# Mutating a nanobody against pyridoxamine 5'-phosphate oxidase

The target is pyridoxamine 5'-phosphate oxidase from Actinomycetes.

Target sequence: MALSVAEREQFLAEPHIGALSVTERPDRAPLTVPLWYQYTPGGELWVRTAPGSRKMKAIDAAGRFGLLAQRATPTVRYVSVEGPVTRTEPDTPERAREMAARYLPEEKVDGYLEFERTQMAEHIVVFLRPEHWLSLDMGTV

Starting nanobody, numbered sequentially rather than by an antibody scheme: QLQLVESGGGLVQAGGSMRLSCAASRNTGLMYMGWHRQAPGKQRELVAKIQDDMISYADSVKGRFTISRDNTKNTVYLQMNSLKVEDTAVYYCAAFDLGLRGFYWGQGTQVTVSS

Modelled complex:
């Protein structure tokens, strides 16, 4: 059954692995890749990504992207949003920690942030305004 | 849990070539795979990485080493050419897995370059 506004916002606020979708070429299906995302009910959805990546180039060209979150238990449920990019910002230690703490056990957060800081490309933060929603709870299967 | 198993290390003469392999036990959204090395008495350093679709190399190995990935085998390779004595180290594979929500290291494979 379709979710209420409160239900779909709360589901998206949970740390599901997101499936990002973005148009890359008009003659191809959207580029679709997994990533971590943050969402607070009533607010914008944001992701951290490297500016040179294929996904970021596609987002820049399209000016918008979509994100699907889903679960299989206790019921099969999904929430999908799509909308325009409203802004991009330089990454910050606070944003990096917020995202890591959302998805990782507390004891792994510091180690991951040090690995990311020293071994990975720098990130930027990309914000999406949730404009169009699709949601369903399909019950137990 | 993700397991990373390196192979391909050993003894090689300076100027020679060697290929390292890192097999991952599953392919569940690996956002990062990379090769690191640690020479005796030194800190572990990045050698080459694939982050999303981006490849980069440490300056000391550019033009000599090539990282590649075979998604059908969940394996990352490091082709090392024109090896120098300075390349002697234990080589570690590292990966970050979004689905398992963590990063993982292999046990390492020794590469020894003799003059």
């Amino acid at each position: 059954m379709a979710l209420s506004v409160a239900e779909r916002e709360q589901f998206l606020a949970e740390p599901h692995i997101g499936a990002l979708s973005v148009t890359e070429r008009p003659d191809r299906a959207p580029l679709t890749v997994p990533l971590w995302y943050q969402y607070t009910p009533g607010g914008e959805l944001w992701v951290r990504t490297a500016p040179g990546s294929r996904k970021m180039k596609a987002i820049d060209a399209a000016g918008r992207f979509g994100l699907l979150a889903q679960r299989a238990t206790p019921t099969v449920r999904y929430v999908s949003v799509e909308g325009p990019v409203t802004r991009t910002e330089p990454d910050t230690p606070e944003r990096a920690r917020e995202m890591a703490a959302r998805y990782l056990p507390e004891e792994k957060v510091d180690g991951y942030l040090e690995f990311e800081r020293t071994q990975m490309a720098e990130h930027i933060v990309v914000f999406l305004r949730p404009e169009h929603w699709l949601s369903l709870d399909m019950g137990t299967v | 849990q993700l397991q990373l198993v390196e192979s391909g290390g050993g003894l090689v003469q300076a100027g020679g070539s060697m290929r390292l392999s890192c097999a991952a036990s599953r392919n569940t959204g690996l956002m990062y795979m990379g090769w690191h090395r640690q020479a005796p008495g030194k800190q572990r350093e990045l050698v080459a990485k694939i982050q999303d679709d981006m490849i980069s190399y440490a300056d000391s190995v550019k033009g000599r080493f090539t990282i590649s990935r075979d998604n059908t085998k969940n394996t990352v390779y490091l082709q090392m050419n024109s090896l120098k004595v300075e390349d002697t180290a234990v080589y570690y594979c590292a990966a970050f897995d979004l689905g398992l929500r963590g990063f993982y290291w292999g046990q390492g494979t020794q590469v020894t370059v003799s003059s």

All structures and outcomes here come from computational predictions, not from measurements.

## The helix around target Phe115

The first mutant is M31S/F103L. In the starting binder, Met31 of CDR1 rests on target Met120, and Phe103 of CDR3 lies against target Gly111, Tyr112 and Phe115. With M31S/F103L applied, binding is predicted to be enhanced, and this mutant becomes the incumbent, the design on which further mutations are made. Ser31 has no consistent partner, and Leu103 keeps only the contact with target Phe115. The reduced contacts do not explain the gain, and neither mutation can be credited alone.

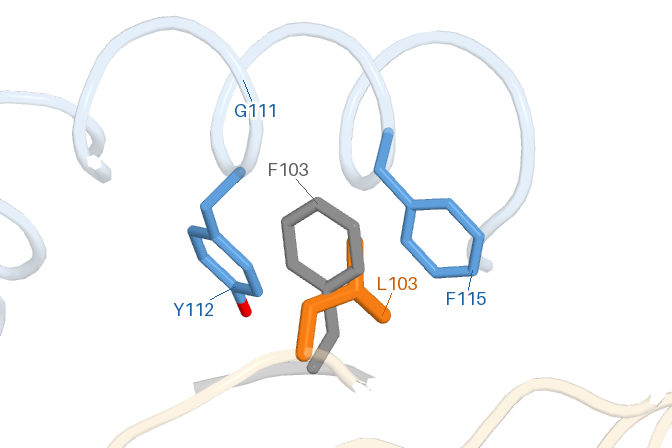
F103L beside target Gly111, Tyr112 and Phe115, with the old side chain in gray, the new one in orange and target residues in blue. Only one of the repeated predictions is pictured each time, with dashes for its possible hydrogen bonds; some don't hold up in repeat predictions, and the text doesn't count them.

In Q51R/L103N, the binder exchanges Leu103, which touches target Phe115, and Gln51 of CDR2, which lies against target Met120 and Ala121 and hydrogen-bonds to the Ala121 backbone. As a variant of the incumbent, Q51R/L103N is expected to be a far weaker binder, and it is dropped. The mutant cannot be placed reliably on the target, so any explanation is tentative. Arginine may be too long to reproduce the glutamine's bond, and asparagine offers an aromatic ring little nonpolar surface.

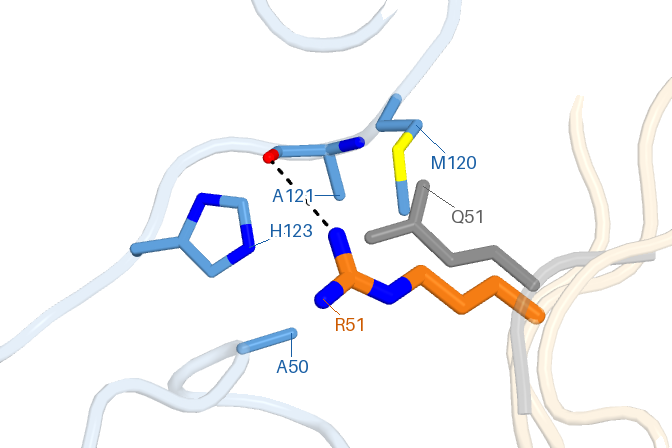
Q51R near target Ala50, Met120, Ala121 and His123.

## Target residues 50 to 55 and the CDR3 edge

D52Q/R101E changes two charged binder residues. Asp52 forms a salt bridge with target Lys55, while Arg101 hydrogen-bonds to the backbone of target Pro15 and leans on target Tyr103. The prediction suggests that this pair, placed in the incumbent, is highly unfavorable to binding, and it is not kept. Gln52 only grazes target Thr49, Ser53 and Lys55. Glu101 shifts to target Pro105 and makes a backbone hydrogen bond with target Lys108, and binder Leu98 picks up target Leu35. These additions apparently cannot replace the original polar anchors.

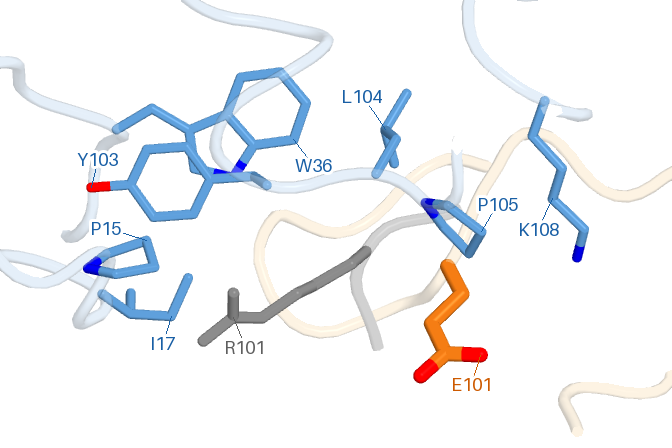
R101E with target Pro15, Tyr103, Pro105 and Lys108.

M54I/G102K alters binder Met54, which covers target Ala50, Gly52 and Ser53, and binder Gly102, which just brushes target Leu104. In this variant, modelled recognition of the target is poorer than in the incumbent, which stays. Ile54 retains target Gly52 and Ser53 but loses Ala50, and Lys102 sits near target Lys108. The shorter reach of isoleucine and repulsion between the lysines are both plausible costs.

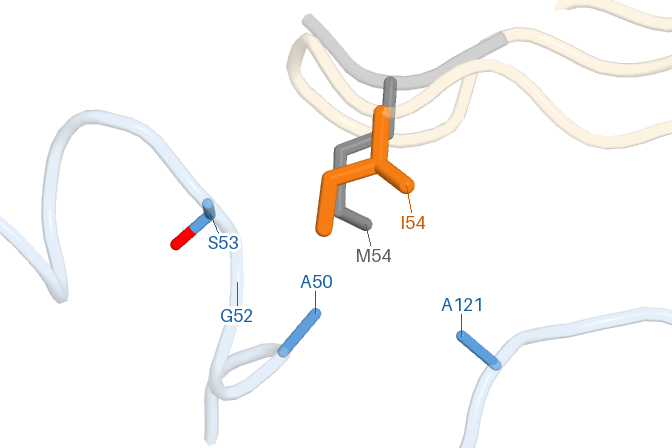
M54I beside target Ala50, Gly52 and Ser53.

Next comes D53H/G102V. Binder Asp53 lies against target Ser53 and Arg54 and hydrogen-bonds to the Arg54 backbone, while binder Gly102 has only its glancing contact with target Leu104. With these mutations applied, computed binding is greatly reduced, and the incumbent is retained. No dependable arrangement of the complex emerges. A small carboxylate may suit the start of the target helix better than a histidine ring, and valine may restrict a loop shape that glycine permits.

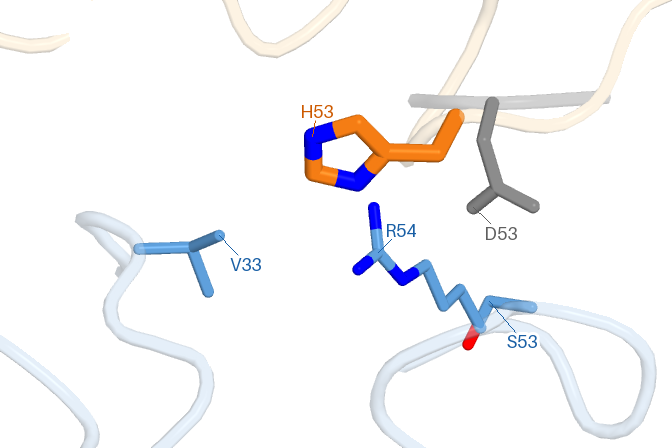
D53H near target Val33, Ser53 and Arg54.

## Backbone bonds at target Gln119 and Trp36

K49F/D53N replaces two binder residues that hydrogen-bond to the target's main chain, Lys49 at Gln119 and Asp53 at Arg54. This variant of the incumbent is predicted to be a much weaker binder and is set aside. Phe49 spreads over target Gln119, Met120 and Ala121, and binder Tyr32 now bonds to the Gln119 backbone. However, Asn53 scarcely reaches target Arg54, and binder Leu98 loses its backbone hydrogen bond to target Trp36. The added packing probably fails to offset these losses.

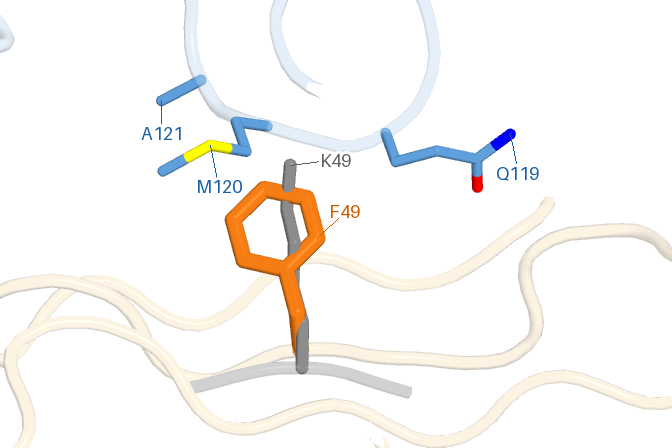
K49F against target Gln119, Met120 and Ala121.

L98I/L103T lies wholly within the binder's CDR3. Leu98 contacts target Pro34 and Trp36, with a backbone hydrogen bond to the latter, and Leu103 touches target Phe115. Placed in the incumbent, the pair is computed to be unfavorable to binding, so it is not adopted. Ile98 meets target Ile17, Pro34, Leu35 and Trp36 but lacks the hydrogen bond. Thr103 touches target Tyr112 and Phe115, binder Tyr32 gains target Gln119, and binder Phe96 gains target Met120, while binder His36 parts from Phe115. The missing bond or poorer cover of Phe115 could be responsible, but the two mutations cannot be separated here.

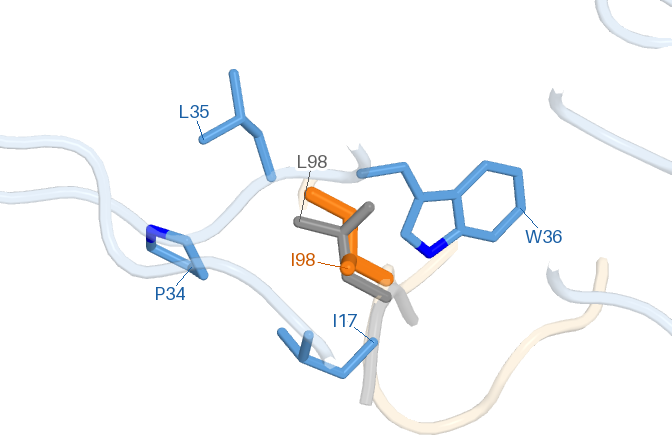
L98I among target Ile17, Pro34, Leu35 and Trp36.

## The loop around target Gly52

M54D/G102E introduces two acids into the binder, replacing Met54 on target Ala50, Gly52 and Ser53 and Gly102 beside target Leu104. In this variant, predicted recognition is far poorer than in the incumbent, and both mutations are discarded. Asp54 touches target Ser53 and bonds to its backbone, and Glu102 forms a salt bridge with target Lys108. Yet position 54 no longer covers Ala50 or Gly52, binder His36 leaves target Phe115, and binder Leu98 loses its bond to target Trp36. New polar pairs seem to be worth less than the fit they disturb.

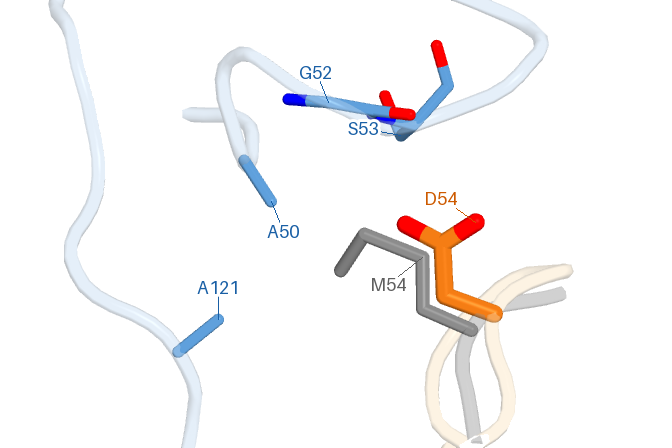
M54D with target Ala50, Gly52, Ser53 and Ala121.

M54T/R101F changes the same methionine on that loop, together with binder Arg101, the partner of target Pro15 and Tyr103. With M54T/R101F applied, binding is expected to fall sharply, and the incumbent stands. Thr54 only skims target Gly52 and Ser53. Phe101 rests on target Ile17 and Tyr103, but its ring has no donor for the Pro15 carbonyl. The hydrogen bonds from binder Asp53 to target Arg54 and from binder Leu98 to target Trp36 also vanish, which suggests that both CDR2 and CDR3 loosen.

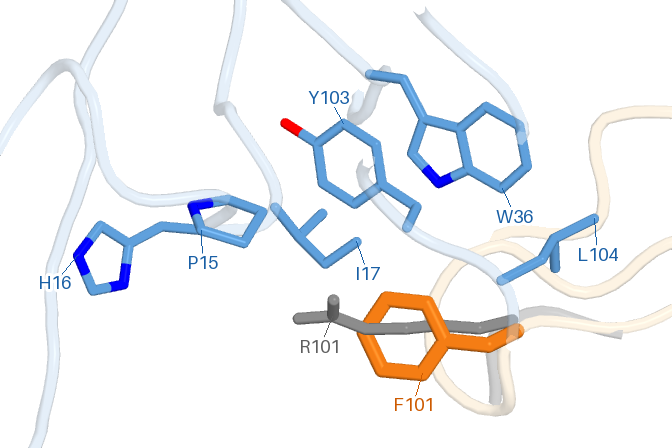
R101F near target Pro15, Ile17 and Tyr103.

## The surface from target Tyr112 to His123

K49D/F96L reverses the charge of binder Lys49, which bonds to the backbone of target Gln119, and removes the ring of binder Phe96, which contacts target Trp36 and Tyr112. In the prediction, this pair appears unfavorable to binding, and the incumbent is unchanged. Asp49 hardly meets Gln119, and Leu96 holds only Tyr112, although binder Leu98 gains target Leu35. A carboxylate cannot donate a hydrogen bond to a carbonyl, and leucine is probably too small to span both aromatic residues.

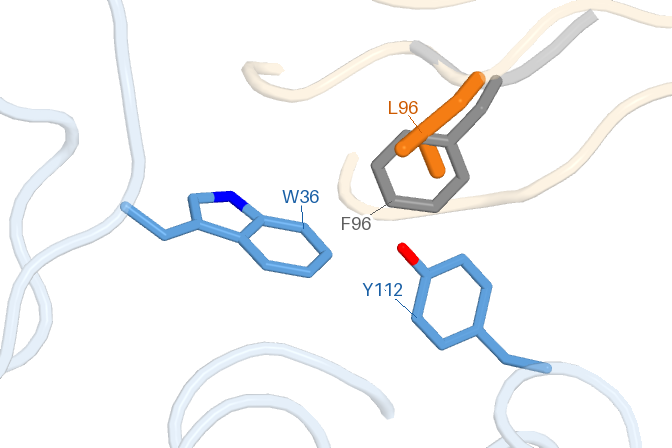
F96L beside target Trp36 and Tyr112.

Y32A/Q51V shortens two binder side chains. Tyr32 lies on target Phe115 and Met120, and Gln51 contacts target Met120 and Ala121, bonding to the latter's backbone. As a variant of the incumbent, it is modelled as a far weaker binder and goes no further. Its position on the target is too uncertain for contacts to be read. A reasonable inference is that alanine leaves a hydrophobic patch uncovered, while valine lacks the amide that made the bond.

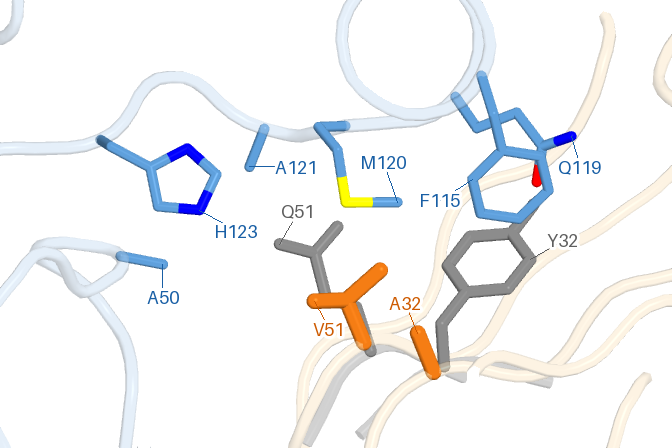
Y32A/Q51V with target Phe115, Gln119, Met120 and Ala121.

F96R/L103W replaces binder Phe96, on target Trp36 and Tyr112, and binder Leu103, on target Phe115. In this variant, computed recognition is much poorer than in the incumbent, which is kept. Arg96 hydrogen-bonds to target Tyr112 and touches Met120 but gives up Trp36. Trp103 extends across target Lys108, Gly111, Tyr112 and Phe115, while binder His36 loses Phe115. Placing a charge among nonpolar residues may be costly, and the bulky indole may crowd the helix.

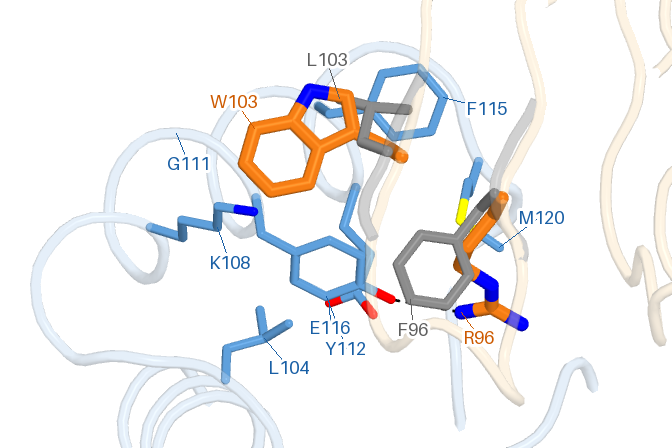
F96R/L103W along target Lys108, Gly111, Tyr112, Phe115 and Met120.

Q51Y/M54Y puts tyrosine in place of binder Gln51, at target Met120 and Ala121, and binder Met54, at target Ala50, Gly52 and Ser53. With both applied, predicted binding is strongly reduced, and neither is carried forward. Tyr51 contacts target Ala50, Met120, Ala121 and His123, trading the bond to the Ala121 backbone for one to His123. Tyr54 makes only slight contact with target Gly52, and binder Leu98 loses its bond to target Trp36. Rigid rings may fit these loops less well than flexible side chains.

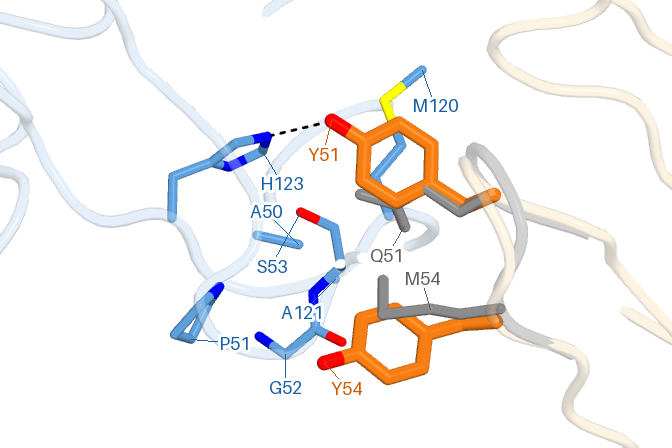
Q51Y/M54Y near target Ala50, Gly52, Met120, Ala121 and His123.

## The strand and loops around target Trp36

G29F/L98I changes binder Gly29 of CDR1, which has no regular target contact, and binder Leu98, which touches target Pro34 and Trp36 and makes the backbone bond to Trp36. Placed in the incumbent, the pair is predicted to be favorable to binding, and the mutant becomes the new incumbent. Phe29 now covers target Pro34, while Ile98 contacts target Ile17, Leu35 and Trp36 with the hydrogen bond intact. Because L98I also appears in the unsuccessful L98I/L103T, it does not guarantee a gain. The phenylalanine may supply the benefit, or the two residues may complement each other on this nonpolar patch.

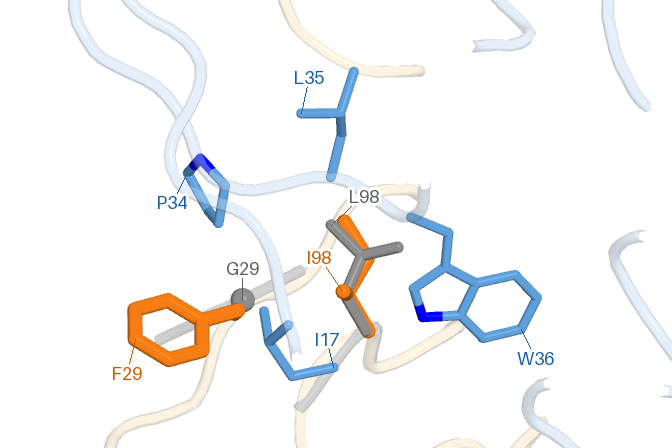
G29F/L98I with target Ile17, Pro34, Leu35 and Trp36.

F96Y/G102A adds a hydroxyl to binder Phe96, now against target Trp36, Tyr112 and Met120, and a methyl to binder Gly102, at the fringe of target Leu104. As a variant of the new incumbent, it is expected to be a far weaker binder and is rejected. Tyr96 loses target Met120, and Ala102 grazes target Lys108. Binder Arg101 gains a bond to the backbone of target Tyr103, but binder Ile98 loses both target Ile17 and its bond to Trp36. Even small additions, it seems, can shift CDR3.

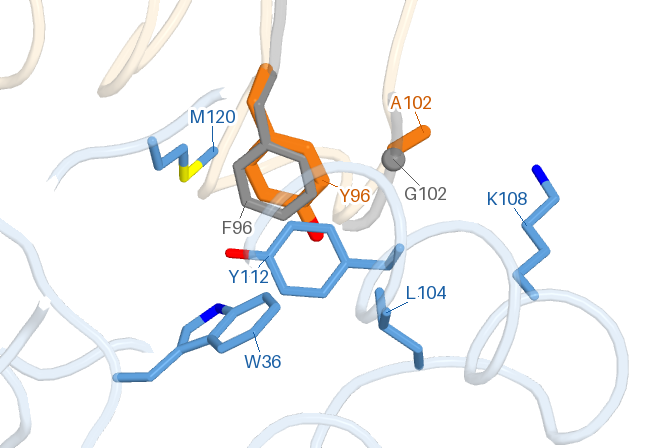
F96Y/G102A among target Trp36, Leu104, Lys108, Tyr112 and Met120.

In I98W/R101L, the binder exchanges Ile98, which contacts target Ile17, Leu35 and Trp36, and Arg101, which bonds to target Pro15 and rests on Ile17 and Tyr103. Modelled recognition in this variant is far poorer than in the incumbent, which remains. Trp98 touches target Pro34, Leu35 and Trp36 without the backbone hydrogen bond, and Leu101 keeps only target Ile17. Nonpolar bulk probably cannot substitute for the lost hydrogen bonds.

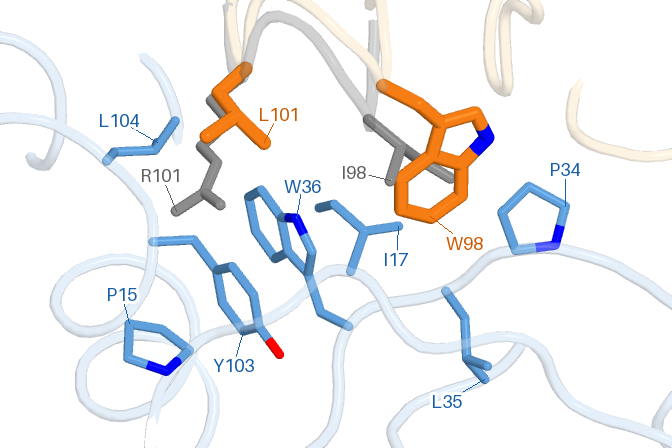
I98W/R101L near target Pro15, Ile17, Pro34, Leu35, Trp36 and Tyr103.

## The interface as a whole

The best design is G29F/M31S/L98I/F103L, which is predicted to bind far better than the starting nanobody and has a confidently modelled interface.

Final sequence: QLQLVESGGGLVQAGGSMRLSCAASRNTFLSYMGWHRQAPGKQRELVAKIQDDMISYADSVKGRFTISRDNTKNTVYLQMNSLKVEDTAVYYCAAFDIGLRGLYWGQGTQVTVSS

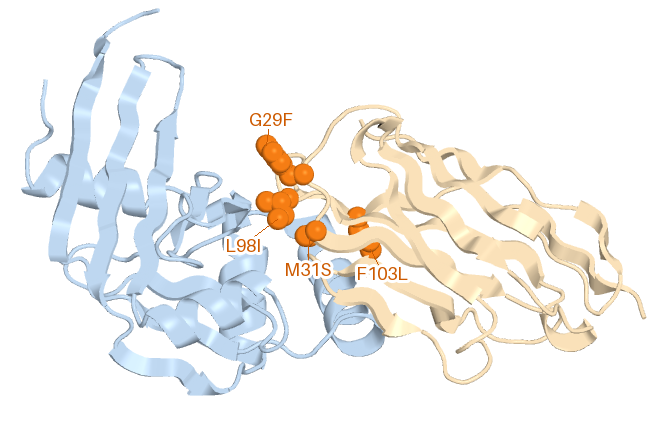
The whole complex, with the target in pale blue, the binder in pale orange and the side chains of G29F/M31S/L98I/F103L as orange spheres.

The predictions favor a binder that combines hydrogen bonds to the target's backbone with closely fitted nonpolar packing, although paired mutations leave each single preference an inference. In the binder's CDR2, they favor a donor at Lys49 for target Gln119, an amide at Gln51 for target Ala121, acids at Asp52 and Asp53 for target Lys55 and Arg54, and a flexible Met54 across the target's Gly52 loop. In CDR3, the long Arg101 reaches the backbone of target Pro15, and position 102 appears best left as glycine.

For packing, the favored binder has an aromatic Phe29 on target Pro34, an aliphatic Ile98 against target Ile17, Leu35 and Trp36, and an unsubstituted Phe96 ring among target Trp36, Tyr112 and Met120. Binder Tyr32, His36, Trp105 and a medium-sized Leu103 surround target Phe115.

The predictions argue against reversing the binder's charges at 49 and 101, putting polar groups at 96, and using tyrosine at 51 and 54 or tryptophan at 98 and 103. They also favor preserving the backbone hydrogen bond between binder position 98 and target Trp36, since every mutant seen to lose it fares worse, whatever contacts it gains.